Ranking minibinder variants against cyclo(L-leucyl-L-leucyl) synthase

The target is cyclo(L-leucyl-L-leucyl) synthase from Corynebacterium jeikeium. Its site is a largely nonpolar patch of helices and neighbouring loops, bordered by charged side chains.

Target sequence: MGESKQEHLIVGVSPFNPRFTPEWLSSAFQWGAERFNTVDVLHPGEISMSLLTSTGTPLGRAKRKVRQQCNRDMRNVEHALEISGIKLGRGKPVLISDYLQTQSYQCRRRSVIAEFQNNQIFQDACRAMSRAACQSRLRVTNVNIEPDIETAVKYIFDELPAYTHCSDLFEYETAALGYPTEWPIGKLIESGLTSLERDPNSSFIVIDFEKELIDD

Starting minibinder, 89 residues: MEKLVKLLVYPAKNGVYIFFFFHIDKKDGKVKYADVFYIREDGESSKIDIKNAKTPEEVIKEFLKEFEKKEGKSLEENIDIEEILEYLK

A model of the two together, with the target as the first chain:
Amino acid sequence: MGESKQEHLIVGVSPFNPRFTPEWLSSAFQWGAERFNTVDVLHPGEISMSLLTSTGTPLGRAKRKVRQQCNRDMRNVEHALEISGIKLGRGKPVLISDYLQTQSYQCRRRSVIAEFQNNQIFQDACRAMSRAACQSRLRVTNVNIEPDIETAVKYIFDELPAYTHCSDLFEYETAALGYPTEWPIGKLIESGLTSLERDPNSSFIVIDFEKELIDD
Amino acid sequence: MEKLVKLLVYPAKNGVYIFFFFHIDKKDGKVKYADVFYIREDGESSKIDIKNAKTPEEVIKEFLKEFEKKEGKSLEENIDIEEILEYLK
Repeated sequence: MGESKQEHLIVGVSPFNPRFTPEWLSSAFQWGAERFNTVDVLHPGEISMSLLTSTGTPLGRAKRKVRQQCNRDMRNVEHALEISGIKLGRGKPVLISDYLQTQSYQCRRRSVIAEFQNNQIFQDACRAMSRAACQSRLRVTNVNIEPDIETAVKYIFDELPAYTHCSDLFEYETAALGYPTEWPIGKLIESGLTSLERDPNSSFIVIDFEKELIDD
Repeated sequence: MEKLVKLLVYPAKNGVYIFFFFHIDKKDGKVKYADVFYIREDGESSKIDIKNAKTPEEVIKEFLKEFEKKEGKSLEENIDIEEILEYLK
């Protein structure tokens, strides 16, 4: 018996990641419904295109591949909702791409870009994350090129505001972003190694079915 | 309890990227614990907490043991411990 449920869980889904099966998502939704008043889904939408173009996919094909992947991810979410019997608080997934052009989102994105320009530690971490993602994709596609890391890093600029400010940016009074693993860039921010801060109404939690909910 | 966090990003030879977050006690300058993230070749990230280590070298060695336990393969031949320690000077 928990003292009180937290208000909103937003389950983050990563495109091109095979772990986000209907079975995993269904378990995450059930896990969330036991612990939170509402469960929602966050998906980047089409912002992940920069990873494909940075690894040699032509722009037109990249657009088609991202749309196809988004459609597959949405079908997996729908299937998981059917399995779990859970209804999303918003009725459908929340897409980063739908909020990216708002003034609030762009304000946070500009702060991330400024930090990247002025903080070598943050810059190195972002580039390392981007290079790891690019190399993983190049292996899968069997393409031997030097990836365009500066293009790939823009995906972090688009995504990071959702990590730090999910409550404010997606119009929740409070919200926890849930994901199956911790994120090194998030840890870098929380360790005080950047000037970036977390909205106090936004939190990040690891969805681990074997553990009790842990919040530091 | 004043703490300093140092980050080291290390690309292992096999394509695993390691993020060492060393938590250092300002009083004695010693490592008290570390959060170590790694990104596997398939792009998936994971984390290993290293508690009670007293030196950076102990952190690295304990991380290697825990990595092998968790991933079922050794990373030891793909990293250079002395190189990592050099970055921390």

The binder lays four strands across target residues including A128, M129, P184 and L188, with the target's R19, R139, E182 and K187 around the rim. All structures and outcomes here are computed, and none comes from an experiment. Each candidate is made from, and compared with, the best design so far, called the baseline. Mutations always refer to the binder.

What happens with F21E, F37I and K47N?

Prediction: The candidate ranks far lower and is dropped. In the baseline, binder F21 rests against target K187 and L188, F37 covers the area around target P184, and K47 pairs with target E182. The mutant cannot be placed reliably. Putting a charge on a nonpolar surface while removing two rings and a salt bridge is plausibly costly, though the effects cannot be separated.

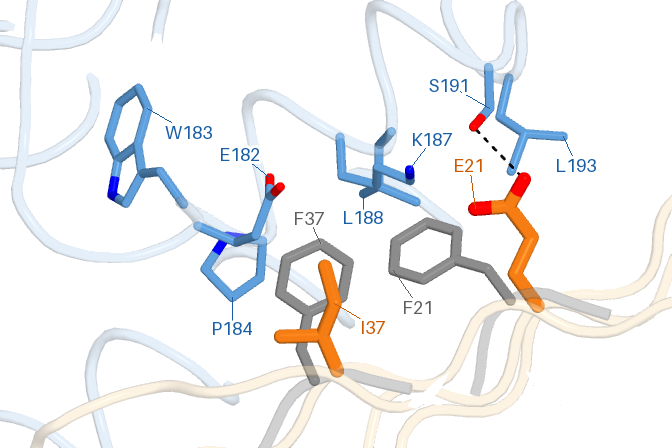
F37I and F21E near target P184, K187 and L188, with old side chains gray, new ones orange and target residues blue. Throughout, dashed lines are the polar contacts of just the one model drawn; the text goes by what most predictions agree on, which may be fewer bonds.

How do V5I and L7Y fare on the first strand?

Prediction: The ranking hardly moves, so the baseline stays. Isoleucine meets target S191 as valine does, and tyrosine reaches beyond target L188 to I121 and L193. Elsewhere, backbone hydrogen bonds to target S136 and a contact with A125 disappear, perhaps cancelling the added packing.

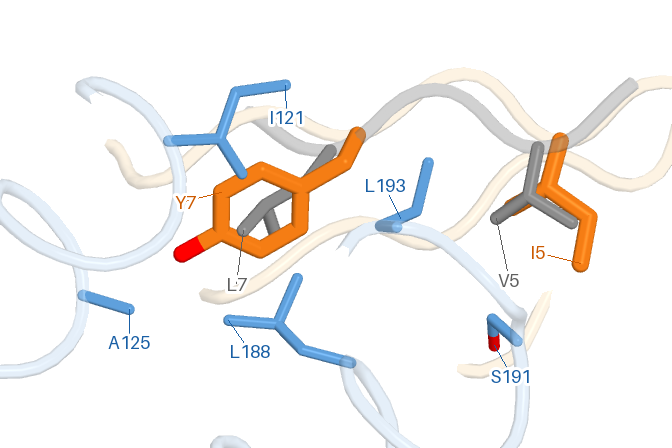
L7Y and V5I beside target I121, L188, S191 and L193.

What about R40N with E41S?

Prediction: This pair underperforms in silico and is set aside. Binder position 40 has no lasting target contact either way. Serine 41 keeps a backbone hydrogen bond to target R139 but loses glutamate's packing there and the bond to S136. Binder E44 and S45 also release target N17, R19 and T181, suggesting that the adjoining strand loosens.

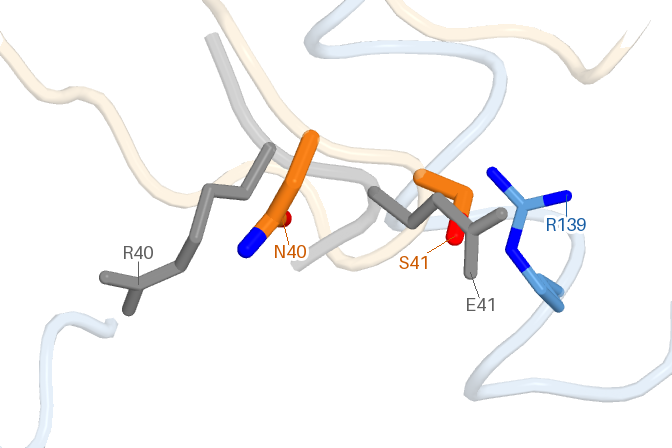
E41S and R40N with target R139.

Where do V16I, E44D, S45A and S46V place the design?

Prediction: It ranks higher and becomes the baseline. Aspartate 44 keeps the salt bridge to target R19, gives up a hydrogen bond to N17 and leans on T181. Alanine 45 trades serine's hydrogen bond to target T181 for a backbone-to-backbone bond with E182, nestling against E182 and P184. Binder V46 only grazes the target, position 16 stays clear, and K47 loses its salt bridge. Shorter side chains may let the fourth strand sit closer to the target loop, but no single mutation can take the credit.

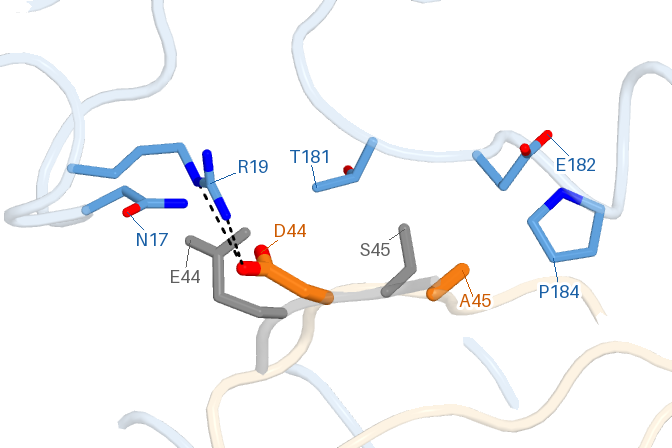
E44D and S45A among target N17, R19, T181, E182 and P184.

Do D35E and E77G change the ranking?

Prediction: The candidate is about level with the baseline, and neither mutation is kept. Either acid at binder position 35 forms a salt bridge with target K187, and loop position 77 makes no steady contact before or after.

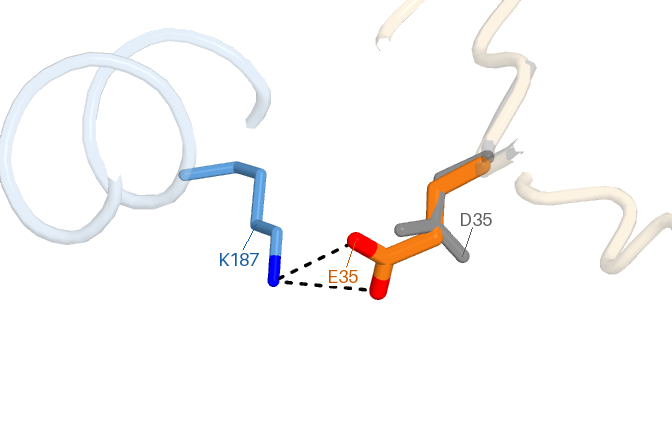
D35E next to target K187.

And if D35E comes with D42N?

Prediction: The pair ranks slightly higher, and both mutations carry forward. The salt bridge to target K187 persists, and asparagine 42 makes the same backbone hydrogen bond to target S136 as aspartate. These unchanged contacts do not explain the gain.

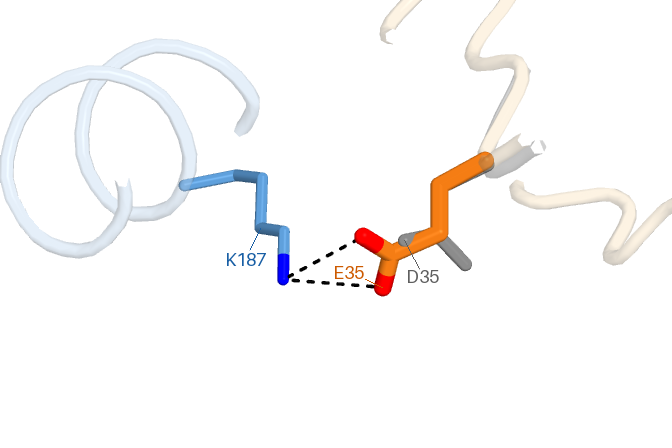
D35E and the target's K187.

What follows from K3L, L4E and L8V?

Prediction: They slightly outperform the baseline in silico and are adopted. None of these first-strand residues, old or new, holds a steady contact with the target. An effect on the binder's own fold is possible, but the interface offers no explanation.

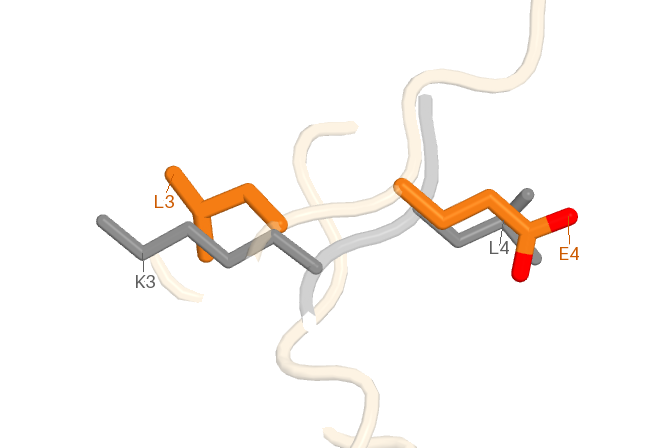
K3L and L4E, with no target residue near enough to draw.

How does a candidate with V5M, L7I and A45H compare?

Prediction: It ranks far lower, leaving the baseline in place. The binder shifts, with position 5 moving from target S191 to L188 and L193, and isoleucine 7 only brushing target I121 and L188, where leucine packs. Histidine 45 loses alanine's backbone bond to target E182 and its close fit against P184. The ring may be too bulky there, although the other mutations could contribute.

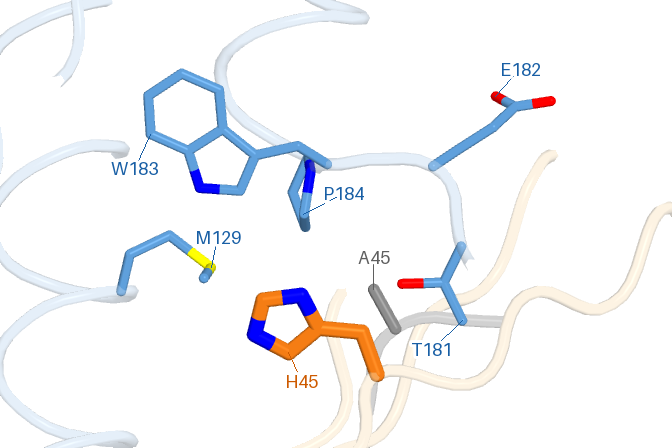
A45H near target M129, T181, E182, W183 and P184.

What do E35W, E41P and G43N do together?

Prediction: They underperform by a wide margin in silico and are discarded. The binder sits in a different pose. Tryptophan 35 lies against target Q120 and I121 instead of pairing with K187, proline 41 leaves target R139, and position 43 skims target S136 no longer, lying near S191 instead. Losing a charge pair while constraining the loop with proline may disfavor the original arrangement.

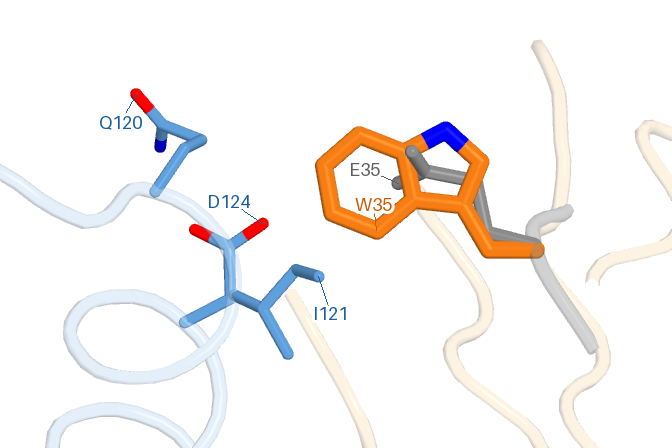
E35W near target Q120, I121 and D124, with the old binder laid onto the new pose.

What if the same positions take E35D, E41W and G43L?

Prediction: The result is roughly a tie, and the baseline stands. Aspartate retains the salt bridge to target K187. Tryptophan still lies against target R139 and adds a backbone bond to S136, while leucine packs against target A132, A133 and S136, where glycine makes little contact. Binder F19, I39 and N42 each give up a contact, which may offset these additions.

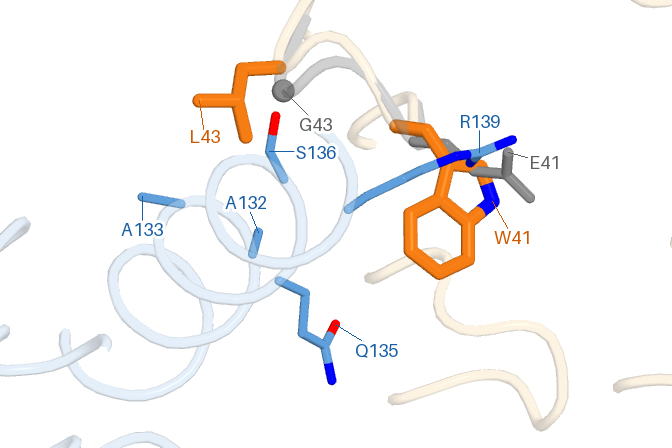
E41W and G43L beside target A132, A133, S136 and R139.

Where does V9R with G15Q land?

Prediction: It ranks far lower and is not kept. Both original residues touch the target only lightly. Arginine now forms a salt bridge with target D124, hydrogen bonds to the Q120 backbone and presses on I121, while glutamine bonds to target Q135. However, binder V5 loses target S191, and binder L7 loses target I121 and L188. The new polar contacts seem to come at the expense of neighbouring packing.

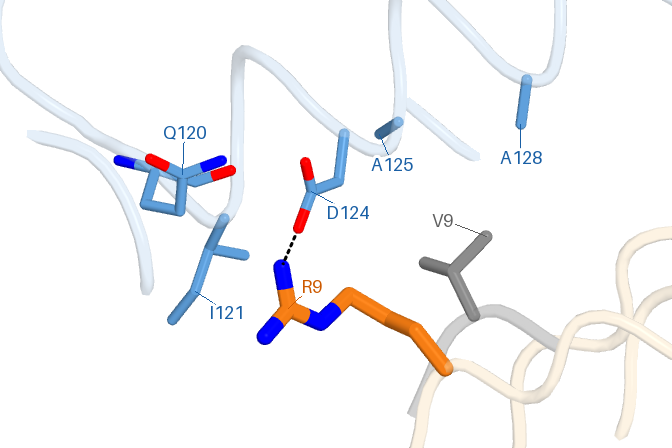
V9R among target Q120, I121, D124, A125 and A128.

What is the effect of F21W, E35Q, F37W and D44Y?

Prediction: The candidate heavily underperforms in silico, so the baseline remains. No dependable pose emerges. The mutations remove the acids that pair with target K187 and R19 and enlarge the rings that cover target P184, K187 and L188. Lost charge pairing and crowding are both plausible causes.

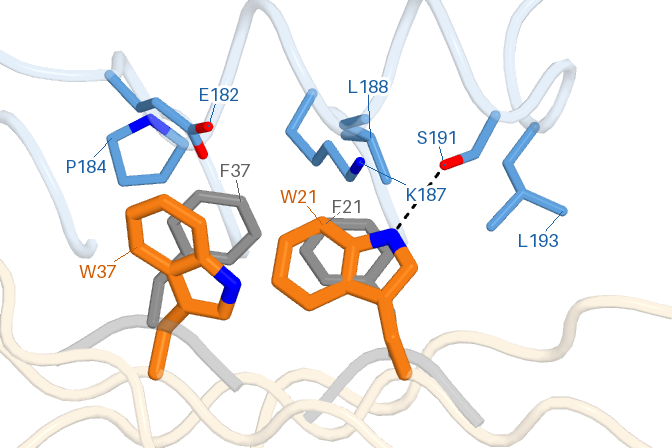
F21W and F37W near target E182, P184, K187 and L188.

How about L7A and D28S?

Prediction: A slightly higher ranking makes this the new baseline. Alanine scarcely reaches target I121, L188 and L193, which leucine packs against, but binder V9 now settles onto target I121 and D124. The smaller residue may let the strand lie closer. Loop position 28 has no steady target contact in either form, though an indirect contribution is possible.

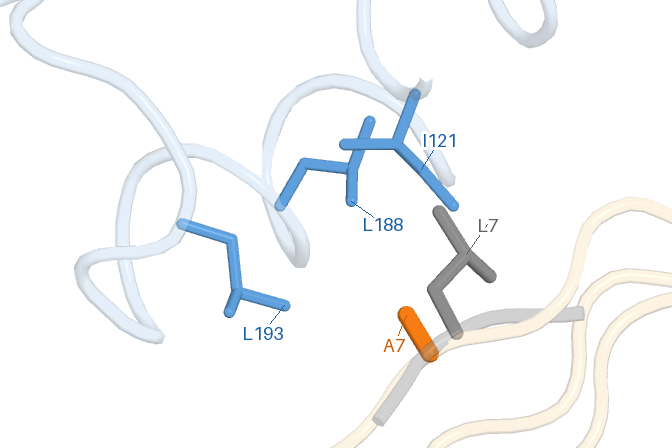
L7A facing target I121, L188 and L193.

What comes of V8W and F19S?

Prediction: The design ranks slightly lower, and both mutations are left behind. Binder position 8 only brushes target I121 in either form. Phenylalanine 19 spans target A125, A128, M129 and P184, whereas serine just reaches P184. Added packing by binder V5, A7 and F21 may soften the loss of that nonpolar cover.

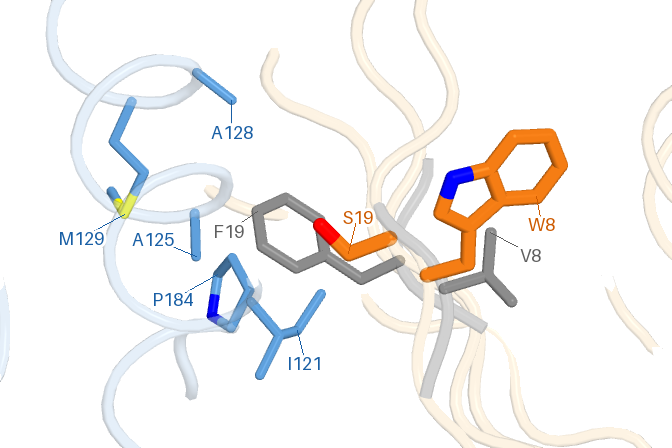
F19S and V8W with target I121, A125, A128, M129 and P184.

How do F19L, F37M and E41Y compare with the baseline?

Prediction: They rank about the same and are not adopted. Of the phenylalanines' target contacts, leucine 19 keeps only P184, and methionine 37 keeps P184 and K187. Tyrosine 41 replaces a salt bridge to target R139 with packing and a backbone hydrogen bond. Binder A7 and I39 gain contacts with target I121 and A128, respectively, perhaps compensating for the missing rings.

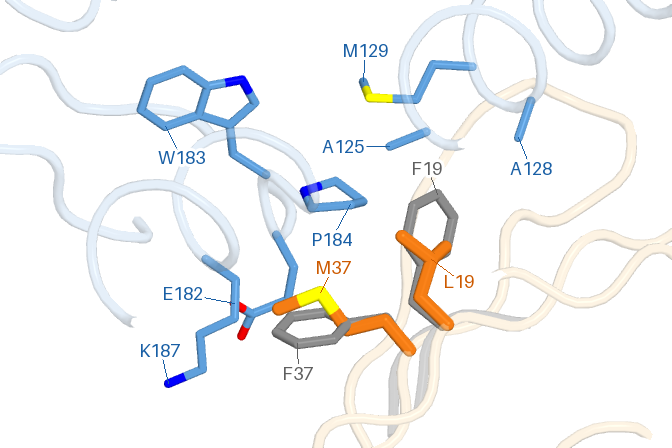
F37M and F19L near target A125, M129, P184 and K187.

The best design overall is therefore the baseline reached with L7A and D28S, which also carries K3L, L4E, L8V, V16I, D35E, D42N, E44D, S45A and S46V. It ranks far higher than the start, and its interface is predicted with confidence.

Its sequence: MELEVKAVVYPAKNGIYIFFFFHIDKKSGKVKYAEVFYIRENGDAVKIDIKNAKTPEEVIKEFLKEFEKKEGKSLEENIDIEEILEYLK

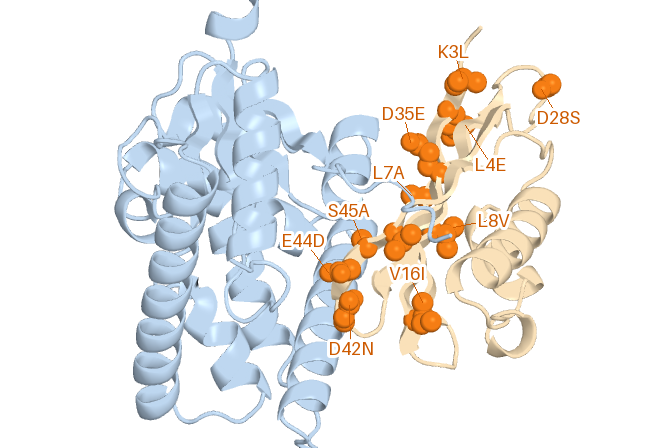
The final complex, with the target pale blue, the binder pale orange and side chains that differ from the start as orange spheres.

What, then, does this target want from a binder? The predictions favor a nonpolar centre, with binder F19, F21, F37 and I39 covering the target surface around M129, A132, P184 and L188. Beside them, binder Y17 meets target A128 and R131, and modest side chains at V5, A7 and V9 suit the first strand. Leucine 19 and methionine 37 are tolerated in the combination tried.

At the rim, the predictions favor an acid of either length at binder position 35 for target K187, and aspartate 44 for target R19, together with a small residue at 45 whose backbone bonds to target E182. Binder position 41 accepts glutamate or an aromatic residue against target R139, while N42 makes a backbone bond to target S136.

The cautions are less certain, because each comes from combined mutations. The predictions disfavor designs with a charge at binder position 21, tryptophans at 21 and 37, no acid at 35, histidine at 45, serine or proline at 41 and, mildly, serine at 19. They also argue against adding a salt bridge, as with arginine 9, when nearby packing is lost in exchange.